# Antibody edits against a thermonuclease family protein

The target is a thermonuclease family protein from Alphaproteobacteria: MASPAAAFELCSSSKRHTCVVDGDTVWIQGEKIRLADIDTPETEARCERERVGAAAAADRLAELLGPGAFEIKRGDPLDGRLVDRHGRTLAVIEIDGVSVGAMLVEEGLARQWTGRRQSWCD

The starting antibody Fv, with each chain numbered sequentially: VH: QVQLQQSGPRLVRPSQTLSLTCAISGDSITNTDAQWSWIRQSPSRGLEWLGRTYYNGRWFNDYAVSVKSRITVNPDTSRNQFTLQLNSVTPEDTALYYCARVDTSNGIIYFAYWGQGTLVTVSS VL: QSALTQPASVSGSPGQSITISCTGTSSNIGGYDEISWYQQHPDKAPKVLLYDVSKRASGVSSRFSGSKSGNTASLTISGLQAEDQADYHCSSVAGNTEVVFGGGTKLTVL

Predicted starting complex, target first:
Amino acid sequence: MASPAAAFELCSSSKRHTCVVDGDTVWIQGEKIRLADIDTPETEARCERERVGAAAAADRLAELLGPGAFEIKRGDPLDGRLVDRHGRTLAVIEIDGVSVGAMLVEEGLARQWTGRRQSWCD
Amino acid sequence: QVQLQQSGPRLVRPSQTLSLTCAISGDSITNTDAQWSWIRQSPSRGLEWLGRTYYNGRWFNDYAVSVKSRITVNPDTSRNQFTLQLNSVTPEDTALYYCARVDTSNGIIYFAYWGQGTLVTVSS
Amino acid sequence: QSALTQPASVSGSPGQSITISCTGTSSNIGGYDEISWYQQHPDKAPKVLLYDVSKRASGVSSRFSGSKSGNTASLTISGLQAEDQADYHCSSVAGNTEVVFGGGTKLTVL
């Protein structure tokens, strides 16, 4: 008897092992990972547009990762750094060789990372 | 809640190694949402961040350029503590040494918890 | 000397507002929003007041506010009270891995 694969959920205050924090930050097996190729709206939003976008991006990331058929390519694609200043692992996550971050950008839920965070409220 | 308790000698002779310990209660040193730092304070330099250790799948260290050649910060998971070793000390290393914890959850970086401080004198 | 420049001292009377500046470069304050302020009373460890330029730490009075313009961060204390007499330190992330502090400001309440 095969058990179903565990679905990704949004993080709660008590679940910090495998869950989605927001559209560009996820816990996978106790490792906190930042998707290095994109930027998404923050859940602690500065405006309503950002709040709605943050929820949509997080939900979509959870859907994409849910089947478990992804590969983690650790390192910032721009400069090879393994961790950011917050201690998160920098990585690109791929499904069938396609970046999940790129999928979010194509769907209008994220923007390509340019080296600095840009406002979602202008 | 989270508490940091420091220990170590208060007098160190020049050229020796300064060694301090910070014991953690109310949190785990392997908490991926935390970073464990050493900071010192002197009248001439003010507060000076020295370095940190942290865990995210593996152990990482970052050190201030000014001390990078002489400093080591090591975790001790069995005792839930971390140490500072500063080699080849001179009287300019005389300072009040603090350990401190950063909470990095939700992208936050600030020193929320501090040890009680240890005044270390480097003198013959 | 210190990577961030603060005035050595400031003073004010009870009820007044005062502002403490913290000036760096594009490599720290100008380039990053991870900027914090700490209050330190004599013989005690620093206590965080503000983080991320302007966000107050838990339990910190709304009399403390922060802002940033260019390479200068500012801490403003409104409704000055006697217990605000302390040393104040700013800090910033610098580059990828370092944290730098200002030289500190002694606030006297007269």

All structures and binding changes here are computer predictions, and none has been measured.

## Polar side chains in CDR-H2, CDR-L1 and CDR-H1

What happens when heavy N56Q lengthens an amide side chain in CDR-H2? Predicted binding is weaker than for the starting design, which remains the template. Heavy N56 hydrogen bonds to target T89 and to the backbone of target K32 and G87. The candidate cannot be placed reliably on the target, so its contacts are unknown, but an extra methylene plausibly carries the amide past these partners.

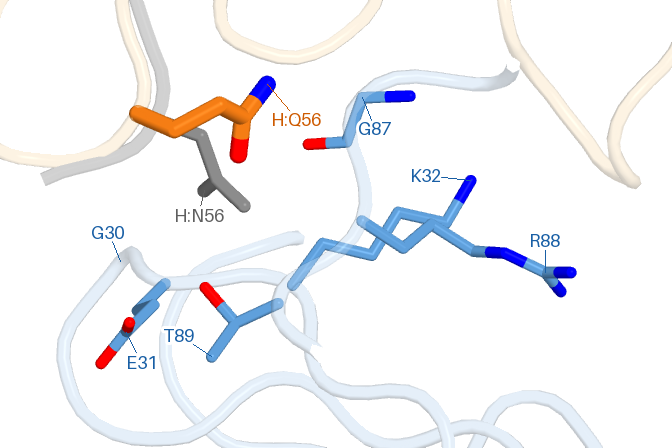
Heavy N56Q is overlaid on the template's pose near target K32, G87 and T89, with the old side chain gray, the new one orange and target residues blue. The close-ups each come from a single predicted structure, whose polar contacts are dashed; the text goes by what most predictions agree on, which may be fewer bonds.

How does light E34S, a change to a small neutral residue in CDR-L1, fare? It underperforms in silico and is dropped. Light E34 forms a salt bridge with target R85 and a hydrogen bond with target H86. The candidate's binding geometry is uncertain, but serine has no charge to pair with arginine and is probably too short to reach the histidine.

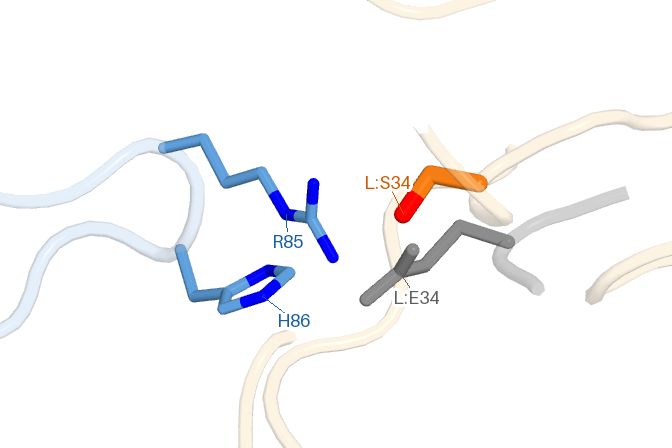
Light E34S is shown with target R85 and H86.

What does heavy D33I do by making a CDR-H1 position hydrophobic? Predicted affinity is lower, so the aspartate stays. Heavy D33 rests against target W27 and makes a salt bridge with target K32. No dependable arrangement emerges for the candidate. Isoleucine could in principle lie against a tryptophan, so the missing charge is the likelier cost.

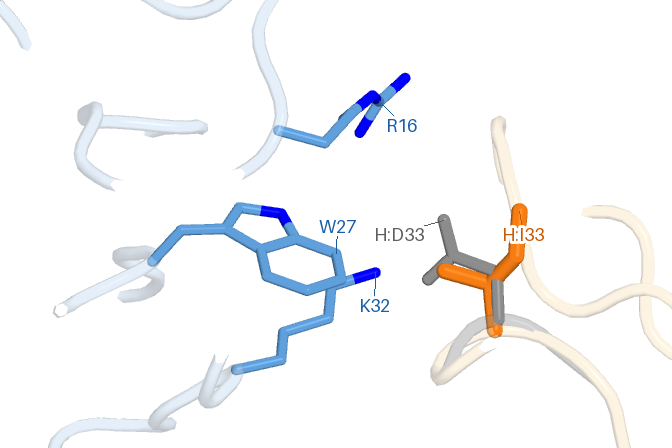
Heavy D33I is superimposed on the template's pose beside target R16, W27 and K32.

## The rim of CDR-H2

Does adding a side chain with heavy G57V matter? Predicted binding is much stronger, and this candidate becomes the template. The glycine has no consistent contact with the target, whereas heavy V57 sits against target E31. Although glutamate ends in a charge, its methylene groups offer a nonpolar surface, and valine probably helps by covering it.

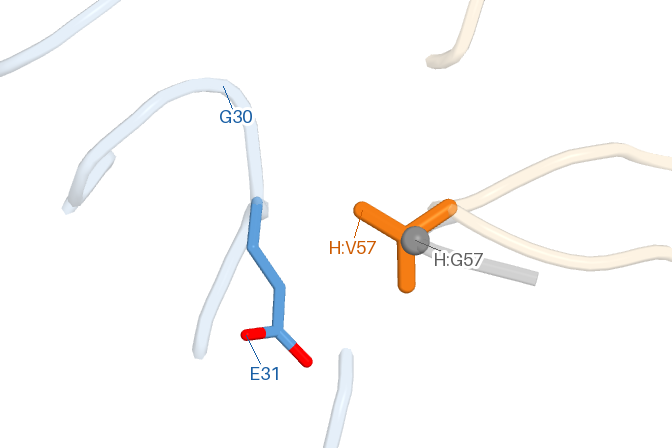
Heavy G57V appears next to target G30 and E31.

What follows when heavy R58W puts a large aromatic ring next door? The predicted effect is strongly negative, and the edit is discarded. Heavy R58 only grazes target L82, and the tryptophan finds no lasting partner. Elsewhere, light K55 loses a hydrogen bond to the backbone of target E44. The bulky ring may disturb how the loop sits, but these contacts do not readily explain so large a change.

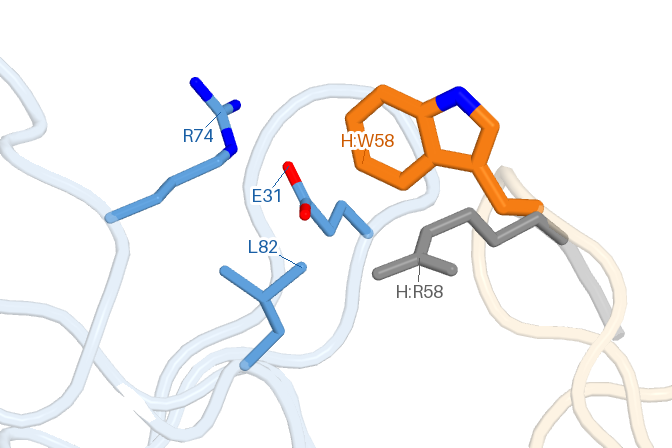
Heavy R58W is drawn with target E31, R74 and L82.

## CDR-H3 and the light-chain loops

What comes of heavy T104V, which trades a hydroxyl for a methyl in CDR-H3? The edit is predicted to be neutral and is not kept. Heavy T104 lies against target H86 and hydrogen bonds to its backbone. Valine, nearly identical in shape, retains the packing without the bond, suggesting that fit matters more here than the hydroxyl.

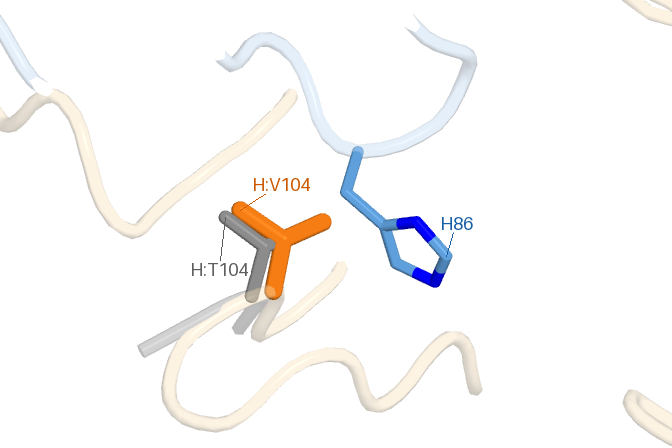
Heavy T104V is shown beside target H86.

How does a positive charge in CDR-L3, from light N96K, affect the design? Predicted affinity is about the same, and the template stands. Light N96 makes only glancing contact with target R81 and R85. Lysine forms a salt bridge with target D79 and leans on target R81, which brings like charges together. The attraction and repulsion may roughly cancel.

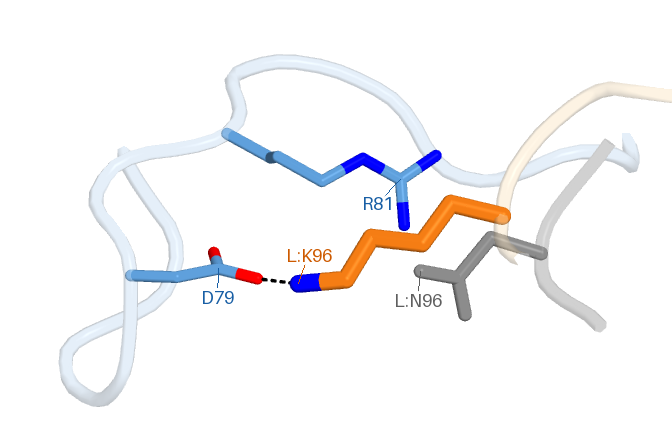
Light N96K appears with target D79 and R81.

What if light Y32R replaces an aromatic residue in CDR-L1 with arginine? Predicted binding is far weaker, so the tyrosine is retained. Light Y32 lies against target R85, and an aromatic ring suits arginine's flat, charged end. The candidate has no trustworthy modelled position. A reasonable inference is that the edit both removes this packing and sets a positive charge against another.

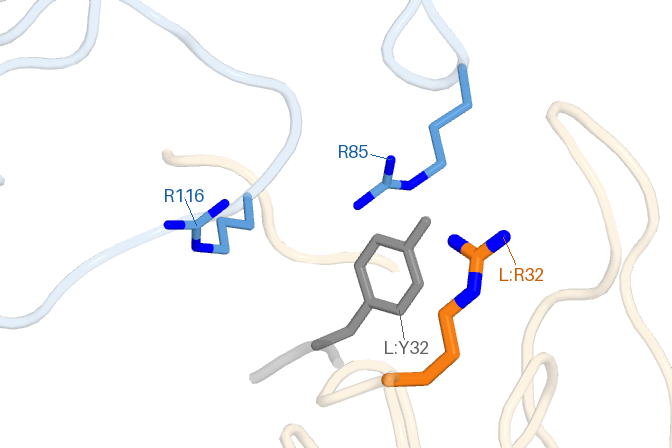
Light Y32R is drawn near target R85 and R116.

Does heavy S105V, a more hydrophobic residue in CDR-H3, make a difference? The candidate performs about as well as the template in silico and is set aside. Heavy S105 just brushes target R16, V21 and K32, and valine likewise only skims target R16 and K32. The position seems too peripheral for the added carbon to bury much surface.

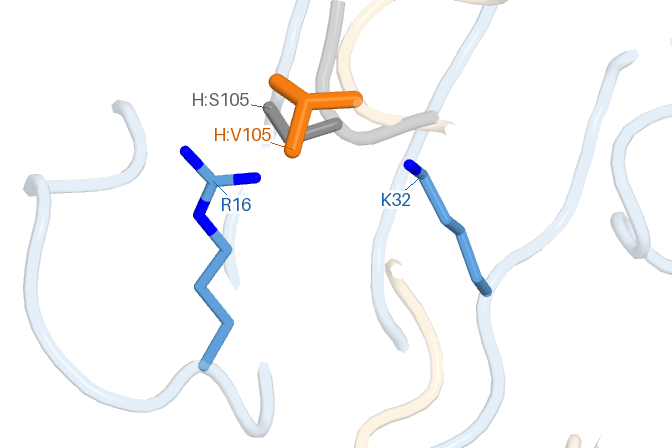
Heavy S105V is shown with target R16 and K32.

What is the effect of lengthening an acidic side chain in CDR-L1 with light D33E? Predicted binding is essentially unchanged, and the aspartate remains. Light D33 nestles against target R46 and forms a salt bridge with it. Glutamate loses the close packing but preserves the bridge, so this charge pair appears to tolerate either length.

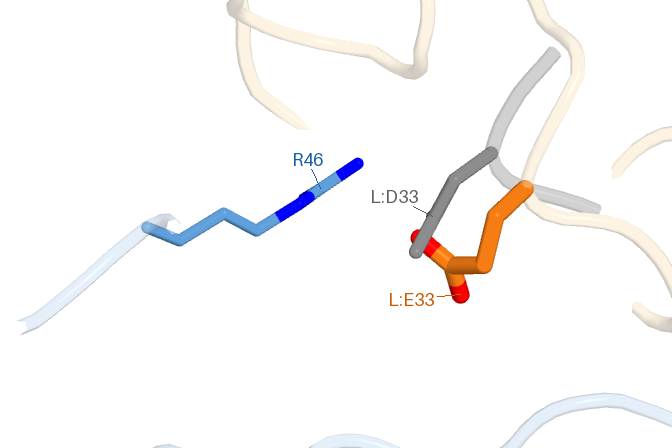
Light D33E appears beside target R46.

How does heavy S105K, placing a long basic residue in CDR-H3, compare? It is predicted to be neutral, leaving the template as it is. The serine's faint contacts with target R16, V21 and K32 give way to a positive charge near target R16. The flexible lysine may ease that repulsion by reaching toward solvent, which, like the valine result, would fit a loosely constrained position.

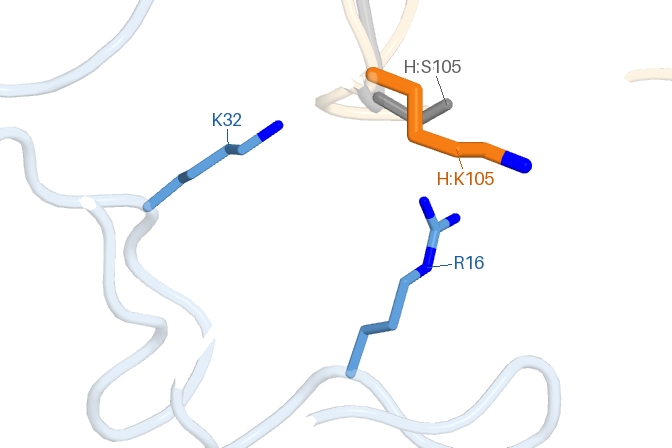
Heavy S105K is drawn with target R16 and K32.

## Across CDR-H2 and CDR-H1

What does reversing a CDR-H2 charge with heavy R58D do? Predicted affinity holds about level, and the edit is not adopted. The arginine's marginal contact with target L82 disappears, and aspartate makes no persistent contact of its own. The positive charge thus looks dispensable, which points to the ring's bulk or hydrophobicity as the trouble with tryptophan here.

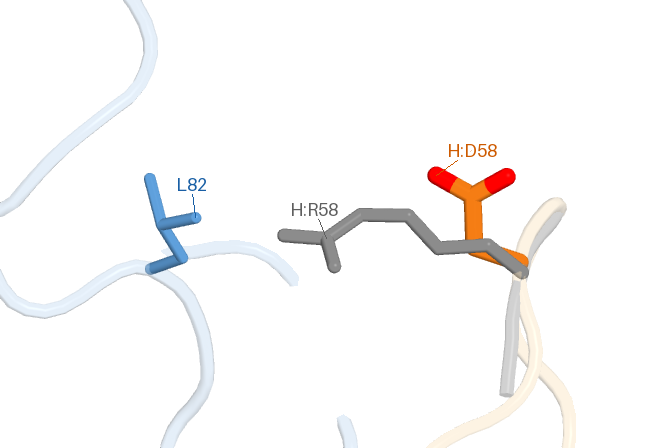
Heavy R58D is shown near target L82.

What happens when heavy Y54N exchanges a CDR-H2 ring for a small amide? The edit is predicted to be deleterious and is left out. Heavy Y54 lies against target G87, where the absence of a side chain lets a ring approach the backbone. Asparagine scarcely reaches target V83 and G87. Heavy R58 also ends up near the like charge of target R74, and light K55 loses its bond to the target E44 backbone. Lost ring packing is the simplest explanation.

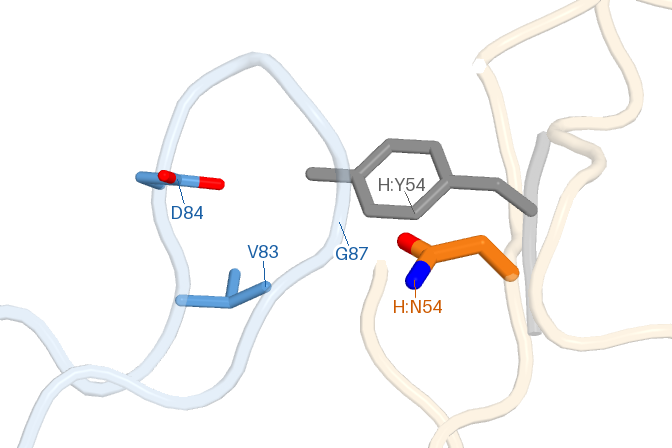
Heavy Y54N appears with target V83, D84 and G87.

And how does a nonpolar replacement, heavy Y54V, fare? It also underperforms in silico, so the template keeps tyrosine. Valine makes only slight contact with target G87, where the ring sat closely. Since polar and nonpolar substitutes both fall short, the position probably depends on the reach and broad face of the ring.

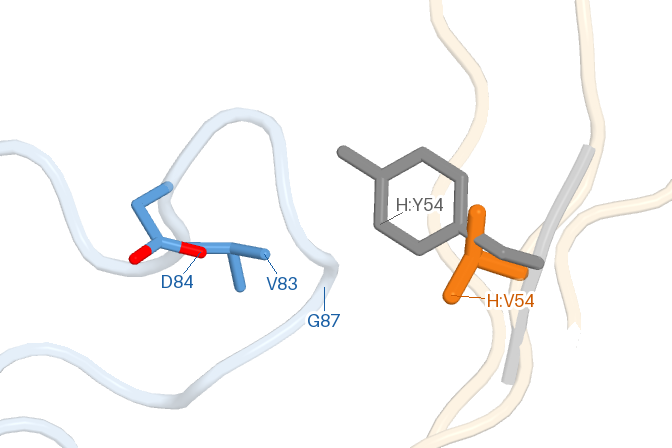
Heavy Y54V is drawn beside target V83, D84 and G87.

Does removing a CDR-H1 hydroxyl with heavy T32V change anything? The predicted effect is negligible, and threonine stays. Both residues rest on target W27, and valine also meets target K32. Meanwhile, heavy D33 loses its packing with target W27, and the bond from light K55 to the target E44 backbone is absent. These gains and losses may offset one another.

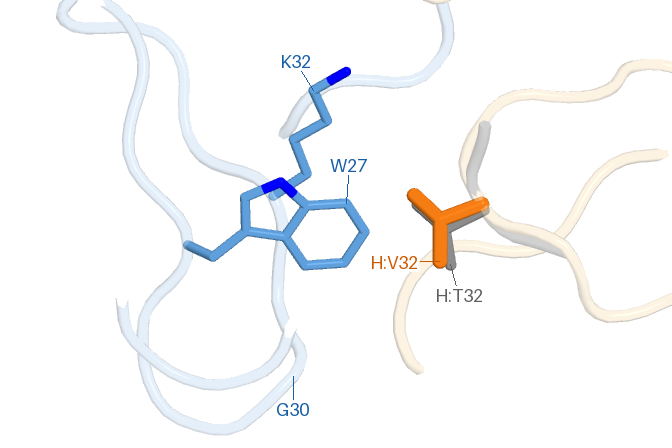
Heavy T32V is shown with target W27, G30 and K32.

## CDR-H3 beside target H86

What results when heavy G107D adds an acidic side chain to CDR-H3? Predicted affinity is higher, and the edit joins heavy G57V in the template. The glycine's backbone hydrogen bond to target H86 survives, and aspartate adds a salt bridge with target R88. That pairing apparently outweighs both the nearby negative charge of target E42 and the loss of the light K55 bond to the target E44 backbone.

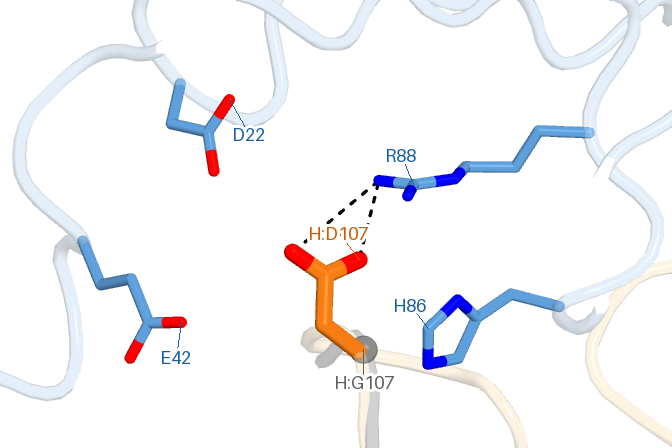
Heavy G107D appears among target D22, E42, H86 and R88.

What about making the neighboring residue polar with heavy I108N? This candidate outperforms the template in silico and replaces it. Heavy I108 hardly reaches target H86, and asparagine only brushes target E44 and H86, while heavy I109 loses its packing against target R85. The contacts do not explain the gain, though an amide may suit these charged surroundings better than a hydrocarbon.

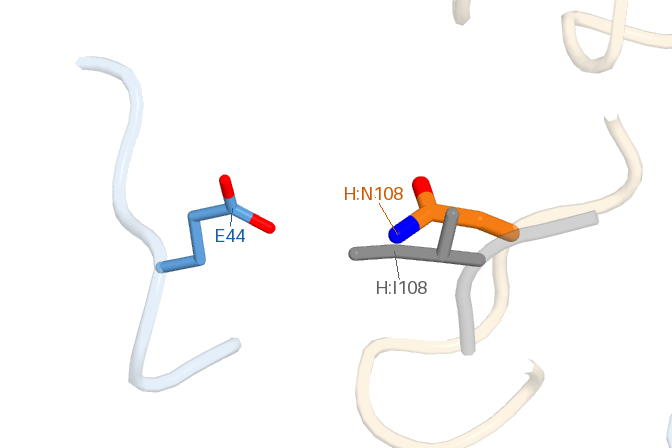
Heavy I108N is drawn next to target E44.

## The whole interface

The best design overall carries heavy G57V, G107D and I108N, and its predicted binding is far stronger than that of the starting design.

Its sequence is: VH: QVQLQQSGPRLVRPSQTLSLTCAISGDSITNTDAQWSWIRQSPSRGLEWLGRTYYNVRWFNDYAVSVKSRITVNPDTSRNQFTLQLNSVTPEDTALYYCARVDTSNDNIYFAYWGQGTLVTVSS VL: QSALTQPASVSGSPGQSITISCTGTSSNIGGYDEISWYQQHPDKAPKVLLYDVSKRASGVSSRFSGSKSGNTASLTISGLQAEDQADYHCSSVAGNTEVVFGGGTKLTVL

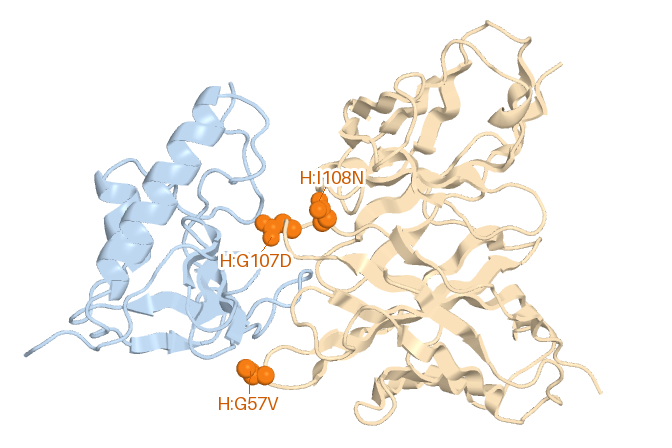
The whole final complex shows the target in pale blue and the binder in pale orange, with side chains that differ from the start as orange spheres.

In this confidently modelled complex, much of the interface gathers around the target loop from R85 to R88. The predictions favor an aromatic residue at light 32 against target R85, an acid at light 34 reaching target R85 and H86, a broad ring at heavy 54 over target G87, and an acid at heavy 107 paired with target R88. They also prefer asparagine to isoleucine at heavy 108, for unclear reasons.

Along the target's strands, the predictions favor an acid at heavy 33 for target K32, a short amide at heavy 56 for target T89 and the nearby backbone, and a compact hydrophobic residue at heavy 57 against target E31. Heavy 32, 104 and 105 and light 33 and 96 accept the substitutions tried, without clear gain.

The changes to avoid, by these predictions, are removing the acids at heavy 33 and light 34, lengthening heavy 56, shrinking heavy 54 and, above all, putting tryptophan at heavy 58 or arginine at light 32.